# Side-chain replacements in a minibinder against a bacterial AtuA-like ferredoxin-fold protein

The target, an AtuA-like ferredoxin-fold domain-containing protein: MKIALSEIAYARSGDKGSQANIGLIAYNEKGYALLEKKLTLPLLLSYFSPLNPNQIIRYDLPNLLAFNIILKGVLKGGASECLSLDSQGKSLGQALLNLELELTEDERKEASSYKETK

The starting minibinder, 65 residues long: PSLPERILEEKFKALEILAEIVGKGLIMLEQGKEPEEIIEELKKMGYKEILEEYGDENLKFLKQQ

The two are predicted to dock like this:
């Protein structure tokens, strides 16, 4: 079944010069493991292709159950595109949370539950 | 159901600092600095503790190729 990342994770985005960064925090260890396996660089490149990034880099932070996703070359030309996203109430973090993964019913149930990590 | 807001804020603060480190490291790579020099510069900037906790995995891009 198709599941939006918002069902299994939190996200916030920021920018540094011509780069955008997205912090993505899984609700639990099961969600982190699913994201590590399924949220691949080819998938991210395809999803963010309208922004024409020069490169996407994914950094894994297992101790935080989290990822830093860096989109290079997406803030070219200044804040014009960012203002468009802001005026629609959307950000890159919110855009990432709308990405859909194909999960089984068991995977969705396990990943969407908040639990403290051991 | 969600993580307590305080814990979530602390995690996002850590992610933001790590993203700063990656950004500065990539700029130094573009300037032709060696990976070991880049790590030492980042430590001098005050990132020593977070690099010791998380840096090996987040700095692997410095050692590619």
């Amino acid at each position: 079944m198709k599941i939006a990342l918002s069902e299994i994770a939190y996200a916030r985005s920021g920018d540094k010069g011509s780069q955008a960064n997205i912090g993505l925090i899984a609700y639990n260890e099961k969600g982190y493991a699913l994201l590590e396996k399924k949220l691949t660089l080819p998938l991210l490149l395809s999803y963010f292709s309208p922004l024409n990034p020069n490169q996407i880099i994914r950094y894994d932070l297992p101790n935080l159950l989290a990822f830093n996703i860096i989109l290079k070359g997406v803030l070219k030309g200044g804040a014009s595109e960012c203002l468009s996203l802001d005026s629609q109430g959307k950000s890159l973090g919110q855009a990432l949370l709308n990405l859909e993964l194909e999960l089984t019913e068991d995977e969705r149930k396990e990943a969407s539950s908040y639990k403290e990590t051991k | 159901p969600s993580l307590p807001e305080r814990i979530l804020e602390e995690k996002f603060k850590a992610l933001e600092i790590l993203a700063e480190i990656v950004g500065k490291g990539l700029i130094m790579l573009e300037q032709g600095k060696e990976p070991e020099e880049i790590i030492e510069e980042l430590k001098k900037m005050g990132y020593k503790e977070i690099l010791e906790e998380y840096g090996d995995e987040n700095l692997k891009f410095l050692k590619q190729q």

The site was the face of a sheet, where the target's Tyr10, Gly23, Ile25, Tyr59 and Leu61 formed a largely nonpolar surface. Its Arg12 and Lys16 supplied positive charge, and a helical turn from Pro62 to Leu64 stood alongside. The binder laid its first helix across the strands, while its third helix met the stretch from target Tyr59 to Leu64.

Nothing was measured: all structures and effects on binding are a model's predictions. Each mutant was made from the best design so far, called the reference, and compared with it.

## 1. Leu15 to arginine

With arginine in place of Leu15, in the first helix, the binder was predicted to bind worse. The leucine had lain against the target's Gly23, Ile25, Leu61, Leu64, Ala66 and Asn68, with a backbone hydrogen bond to Asn68. The mutant could not be placed reliably, probably because such greasy surroundings offered little to a charged group.

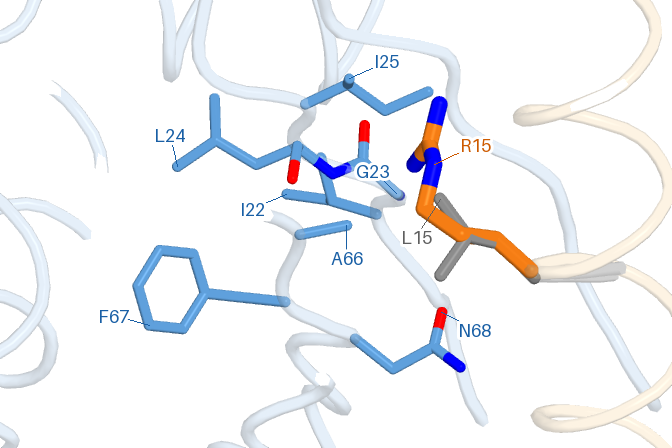
Arginine (orange) in place of Leu15 (gray), overlaid on the earlier pose, with target residues including Gly23, Ile25 and Asn68 in blue. In every panel, a dashed line is a polar contact in that particular model; the discussion ignores those that don't recur across predictions.

## 2. Glu57 to threonine

Threonine in place of Glu57, in the binder's third helix, left predicted binding about the same. The glutamate had rested on target Pro62, whereas the threonine touched Asp60 and Leu61. Neither length nor negative charge seemed essential here, and the reference kept its glutamate.

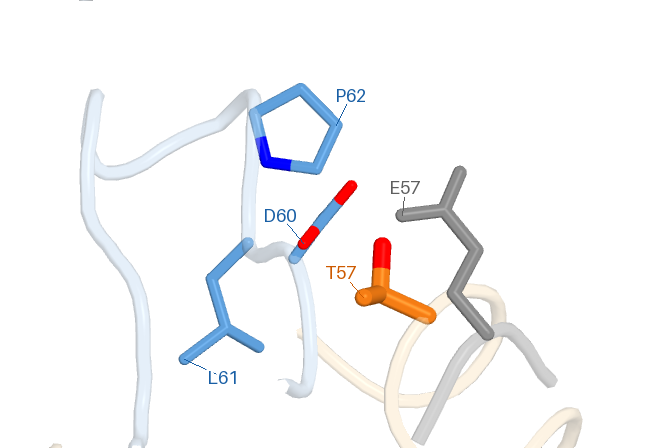
Threonine in place of Glu57, beside target Asp60, Leu61 and Pro62.

## 3. Phe12 to tryptophan

The mutant with tryptophan in place of Phe12, in the first helix, was predicted to bind about as well as the reference and was not kept. Both rings covered the target's Tyr10, Ala11, Arg12, Gly23 and Ile25. Binder Lys11 gained contact with target Leu64, while binder Leu15 lost Gly23 and Asn68, hydrogen bond included. The larger ring apparently fitted, with adjustments nearby and no net benefit.

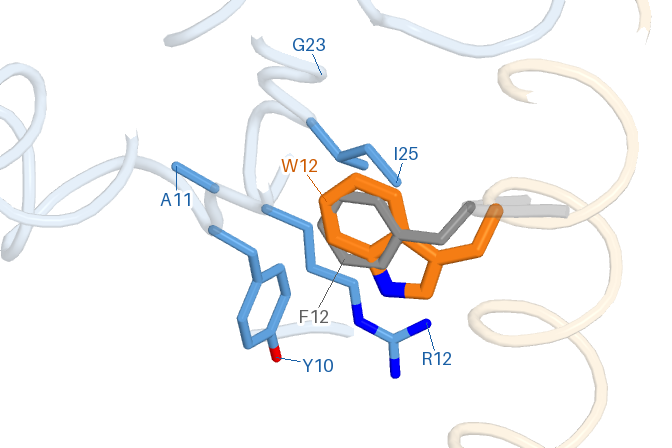
Tryptophan in place of Phe12, with target Tyr10, Ala11, Arg12, Gly23 and Ile25.

## 4. Asn58 to phenylalanine

Phenylalanine in place of Asn58, in the third helix, gave a mutant predicted to bind far more tightly. The asparagine had touched target Leu61; the new ring lay against Tyr59 instead. Binder Phe61 also reached target Ile57, and binder Lys11 reached Leu64. An aromatic ring probably covered this nonpolar strand better than a small amide that prefers water. This mutant became the reference.

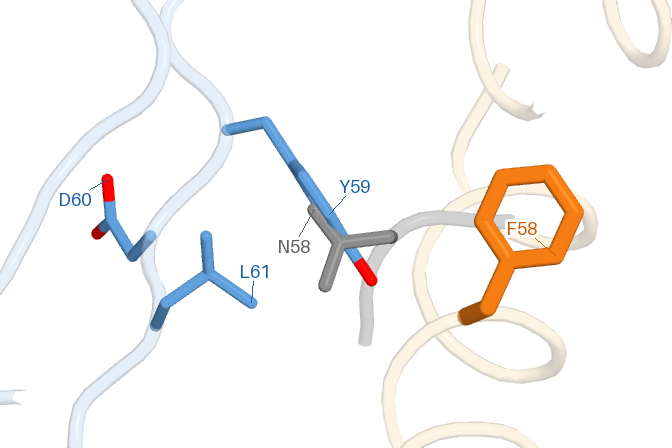
Phenylalanine in place of Asn58, near target Tyr59, Asp60 and Leu61.

## 5. Leu18 to isoleucine

Isoleucine in place of Leu18, in the first helix, made little difference to predicted binding. It retained the leucine's contact with target Leu61 and added Tyr59, and a salt bridge appeared between binder Glu30 and target Lys72. The additions brought no evident advantage, so leucine stayed.

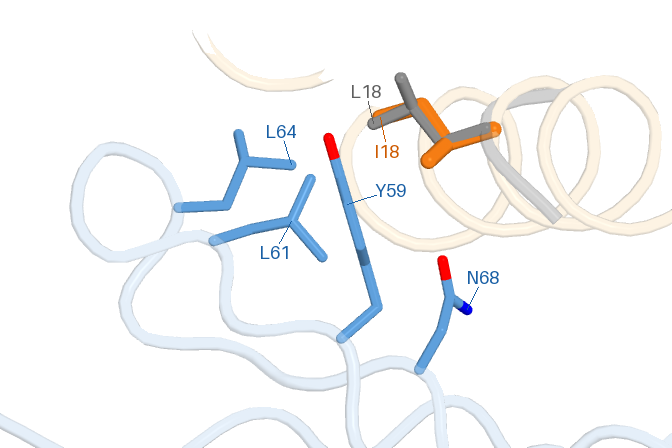
Isoleucine in place of Leu18, among target Tyr59, Leu61, Leu64 and Asn68.

## 6. Val22 to alanine

With alanine in place of Val22, further along the first helix, the binder was predicted to bind much as before. Valine had touched the target's Tyr59 and Ile70, but alanine reached only Tyr59. Binder Leu15 lost its packing against target Asn68, and binder Glu30 again paired with Lys72. The Ile70 contact looked dispensable, though valine remained in the reference.

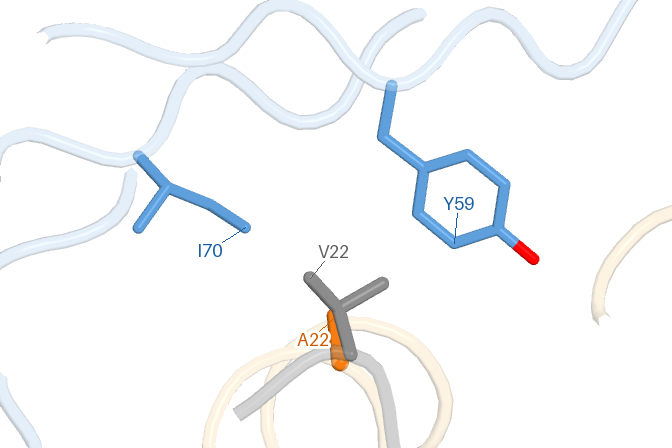
Alanine in place of Val22, with target Tyr59 and Ile70.

## 7. Leu15 to glutamate

The mutant carrying glutamate in place of Leu15 was predicted to bind far more weakly. Glutamate still met the target's Gly23, Leu61 and Asn68, but gave up Ile25, Leu64, Ala66 and the backbone hydrogen bond. Binder Lys11 also lost its hydrogen bond to target Leu64, and new contacts elsewhere did not compensate. Since both signs of charge had now fared poorly, the likely cost was burying a charge in a nonpolar hollow.

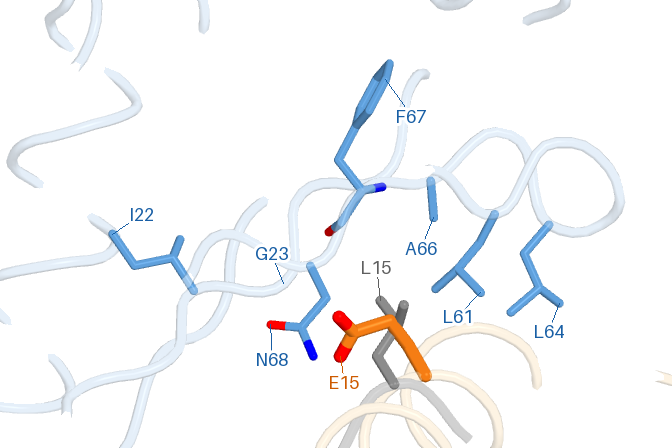
Glutamate in place of Leu15, among target Gly23, Leu61, Leu64, Ala66 and Asn68.

## 8. Leu3 to glutamate

Glutamate in place of Leu3, at the start of the first helix, left predicted binding essentially unchanged and was not adopted. The leucine had touched the target's Tyr10 and Glu116, whereas the glutamate found no lasting partner. This peripheral packing seemed to contribute little, and a charge at the helix end could presumably stay in water.

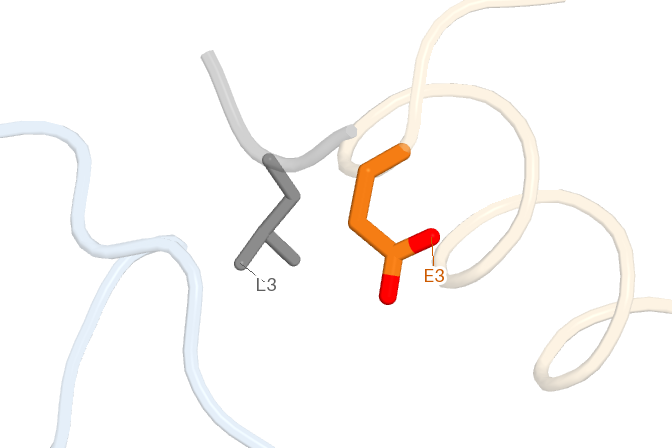
Glutamate in place of Leu3, with the old binder overlaid on the new pose and no target residue near enough to draw.

## 9. Ser2 to glutamine and Val22 to methionine

Glutamine in place of Ser2, in the binder's opening loop, came with methionine in place of Val22, and the mutant was predicted to bind worse. Serine had only grazed target Tyr114; glutamine made a backbone hydrogen bond to it and a hydrogen bond to Tyr10. Methionine kept valine's contacts with target Tyr59 and Ile70, while binder Leu15 lost Leu61. These contacts did not clearly explain the decline, and neither replacement could be singled out.

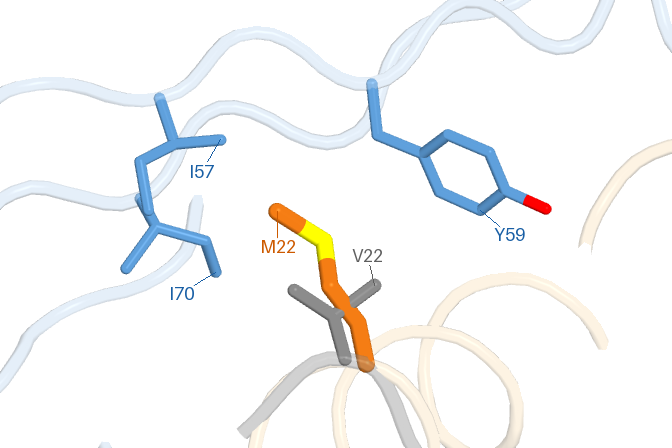
Methionine in place of Val22, near target Ile57, Tyr59 and Ile70.

## 10. Phe12 to leucine

With leucine in place of Phe12, the binder was predicted to bind far worse. Leucine held on to the target's Arg12 and Ile25 but no longer covered Tyr10, Ala11 or Gly23, and binder Leu15 stopped packing against Asn68. Given that tryptophan had been tolerated, the position seemed to need a broad, flat ring, which can lie close to a sheet where glycine leaves room.

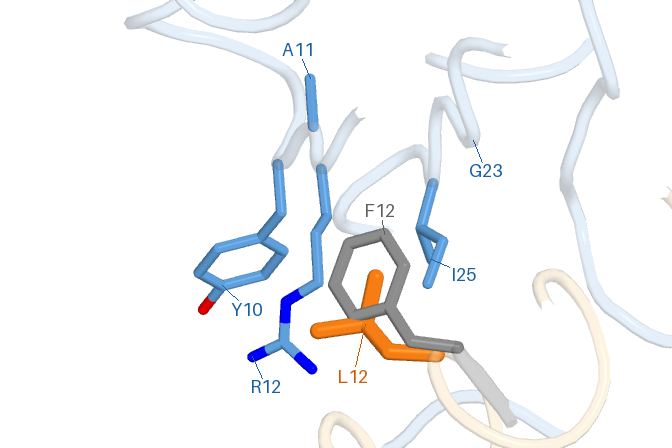
Leucine in place of Phe12, with target Tyr10, Ala11, Arg12, Gly23 and Ile25.

## 11. Leu18 to tyrosine

Tyrosine in place of Leu18 produced a mutant predicted to bind more weakly. The ring kept the contact with target Leu61 and extended to Leu64, which binder Tyr54 ceased to touch. As isoleucine had been harmless here, the bulkier, more polar tyrosine may have crowded its neighbour in the third helix.

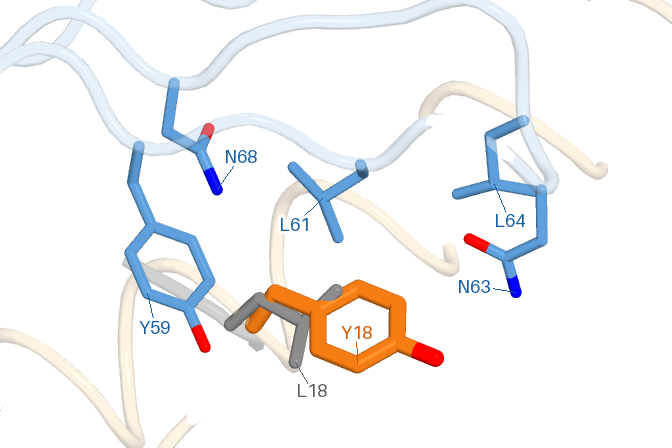
Tyrosine in place of Leu18, among target Tyr59, Leu61, Asn63, Leu64 and Asn68.

## 12. Val22 to isoleucine

Given isoleucine in place of Val22, the binder was predicted to bind about equally well. Both side chains met the target's Tyr59 and Ile70, although in the mutant binder Leu15 lost touch with Leu64. Neither trimming the valine nor modestly enlarging it had mattered much, and the reference stood.

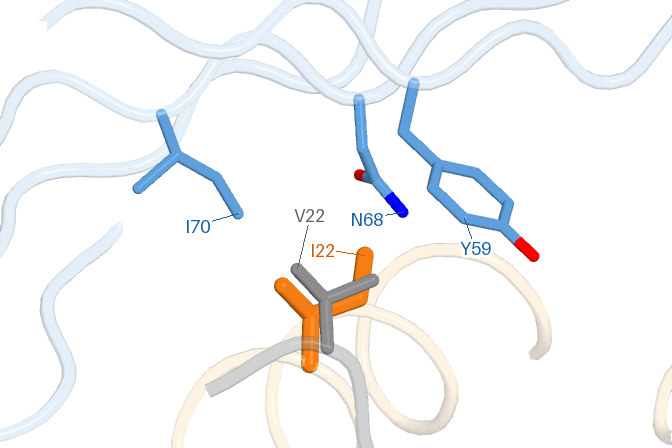
Isoleucine in place of Val22, beside target Tyr59, Asn68 and Ile70.

## 13. Glu9 to arginine and Lys11 to glycine

The mutant with arginine in place of Glu9 and glycine in place of Lys11, both in the first helix, was predicted to bind far more weakly. Glu9 had formed a salt bridge with target Arg12. Lys11 had lain against target Ile25 and Leu64 and hydrogen-bonded to the latter's backbone. Neither new residue held a stable contact, and the binder sat differently. Repulsion from Arg12, lost packing and a helix loosened by glycine were all plausible causes, but could not be separated.

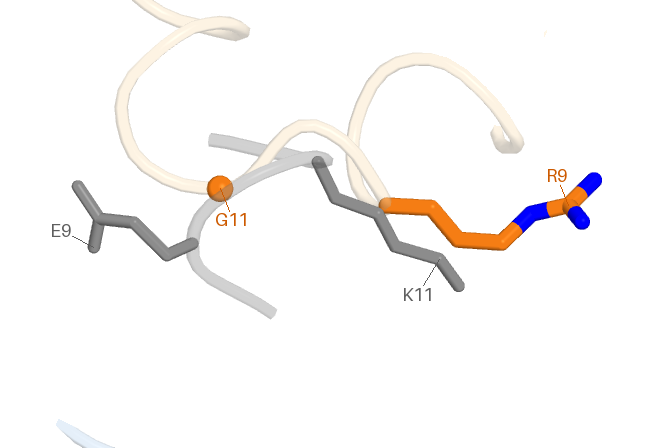
Arginine in place of Glu9 and glycine in place of Lys11, with the old binder overlaid on the new pose and no target residue near enough to draw.

## 14. Pro4 to leucine and Tyr54 to histidine

With leucine in place of Pro4 in the first helix and histidine in place of Tyr54 in the third, the binder was predicted to bind better. Proline had made no persistent contact, and leucine just brushed target Tyr10. Tyrosine had rested on target Leu61 and Leu64; histidine kept Leu64 and hydrogen-bonded to Asn63, while binder Leu15 lost Leu64. The gain could have come from the new polar contact, a more regular first helix, or both. The pair went into the new reference.

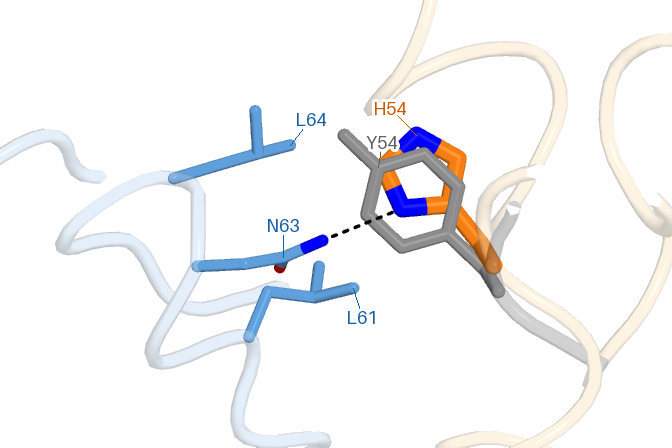
Histidine in place of Tyr54, near target Leu61, Asn63 and Leu64.

## 15. Leu8 to isoleucine and Phe12 to proline

Isoleucine in place of Leu8 and proline in place of Phe12, both in the first helix, gave a mutant predicted to bind far worse. Leu8 had sat against the target's Tyr10 and Ile25, but in an altered pose isoleucine merely skimmed Thr117. Proline maintained none of the ring's contacts. It probably also distorted the helix, though its effect was not isolated from that of isoleucine.

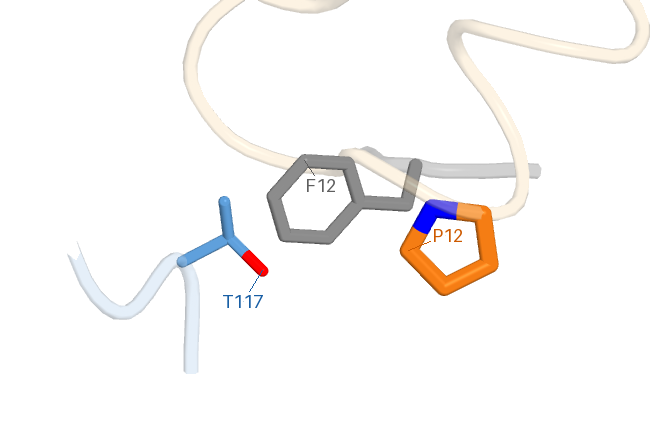
Proline in place of Phe12, with the old binder overlaid on the new pose and target Thr117 drawn.

## 16. Leu8 to tryptophan

With tryptophan in place of Leu8, the binder was predicted to bind much more weakly. Tryptophan touched target Tyr10 and Ile25 just as leucine had, but binder Lys11 lost its hydrogen bond to the backbone of target Leu64. The large ring may have disturbed the seating of the helix, although the contacts alone hardly accounted for so large a drop.

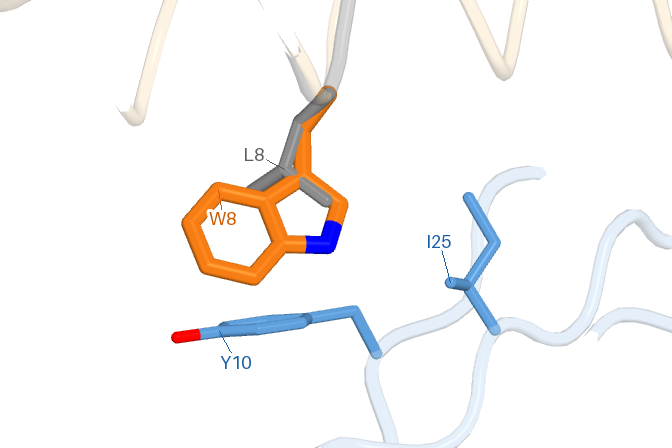
Tryptophan in place of Leu8, beside target Tyr10 and Ile25.

## 17. Leu4 to isoleucine

Isoleucine in place of the binder's recently acquired Leu4 had no appreciable effect on predicted binding. Each made only glancing contact with target Tyr10, so there was presumably little surface to distinguish their shapes. Leucine was retained.

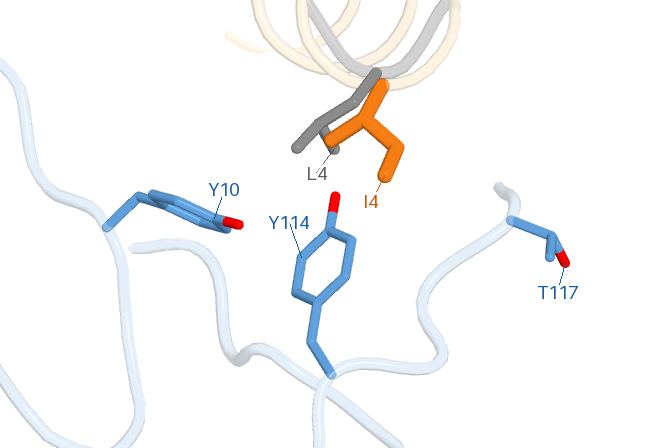
Isoleucine in place of Leu4, near target Tyr10, Tyr114 and Thr117.

## 18. Phe12 to asparagine and Glu57 to phenylalanine

A mutant combining asparagine in place of Phe12 with phenylalanine in place of Glu57 was predicted to bind far worse. It had no dependable pose from which to read new contacts. In the reference, Glu57 only skirted target residues Tyr59 to Asn63, whereas Phe12 covered the sheet around Gly23. Earlier mutants made loss of that ring the likelier cause, without excluding a cost at position 57.

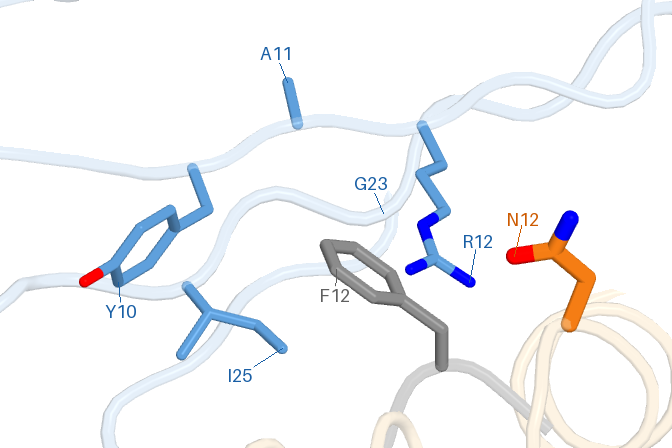
Asparagine in place of Phe12, overlaid on the earlier pose, with target Tyr10, Ala11, Arg12, Gly23 and Ile25.

## 19. Ile7 to lysine

Lysine in place of Ile7, in the first helix, yielded a mutant predicted to bind more tightly. Isoleucine had scarcely reached target Thr117, whereas lysine lay along Lys118. Binder Leu4 now met target Lys115 and Thr117, and binder Lys11 hydrogen-bonded to the backbone of Lys118. Since lysine side chains carry like charges, the benefit more plausibly came from the target's C-terminal tail settling against the helix. The replacement was kept.

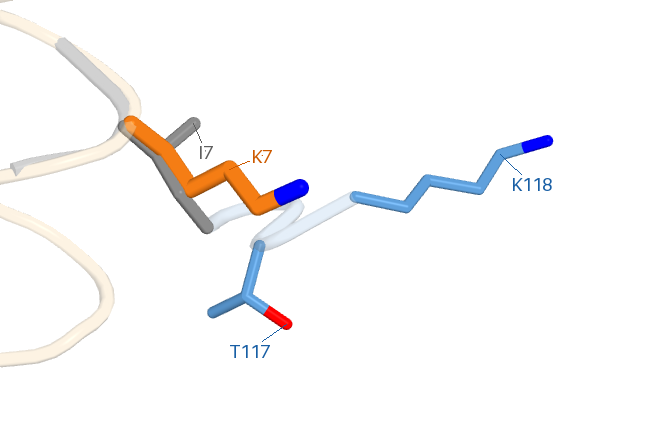
Lysine in place of Ile7, beside target Thr117 and Lys118.

## The resulting design and what the target wants

The best design was the nineteenth mutant: PSLLERKLEEKFKALEILAEIVGKGLIMLEQGKEPEEIIEELKKMGYKEILEEHGDEFLKFLKQQ

It carried leucine in place of Pro4, lysine in place of Ile7, histidine in place of Tyr54 and phenylalanine in place of Asn58. It was predicted to bind far better than the starting design, and its interface was modelled with confidence. Binder His54 still rested on target Leu64, but the hydrogen bond to Asn63 now came from binder Glu57.

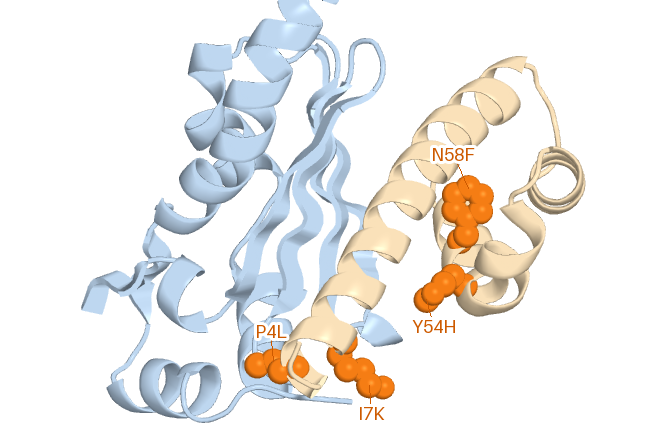
The final complex, with the target pale blue, the binder pale orange and the side chains that differ from the start as orange spheres.

The predictions favored a nonpolar stripe on the binder's first helix, fitted to the target's sheet. That meant leucine at position 8 against Tyr10 and Ile25, an aromatic ring at 12 over Gly23, and leucine at 15 between Ile25 and Leu61. Beside the stripe, binder Glu9 paired with target Arg12 and binder Lys11 bonded to the backbone of Leu64. Both looked worth preserving, though they were only replaced together.

On the third helix, the predictions favored phenylalanine at 58 against target Tyr59, the source of the largest gain. They also favored lysine at binder position 7 beside the target's tail, and Leu4 with His54 as a pair. Binder positions 3 and 57 tolerated the single replacements tried, 18 accepted leucine or isoleucine, and 22 accepted alanine, valine or isoleucine.

The changes to avoid in the binder, by these predictions, were a charge at 15, loss of the ring at 12, and a bulky aromatic at 8 or 18. Glycine or proline within the first helix, and glutamine at 2 with methionine at 22, were also suspect, although that evidence came only from double mutants.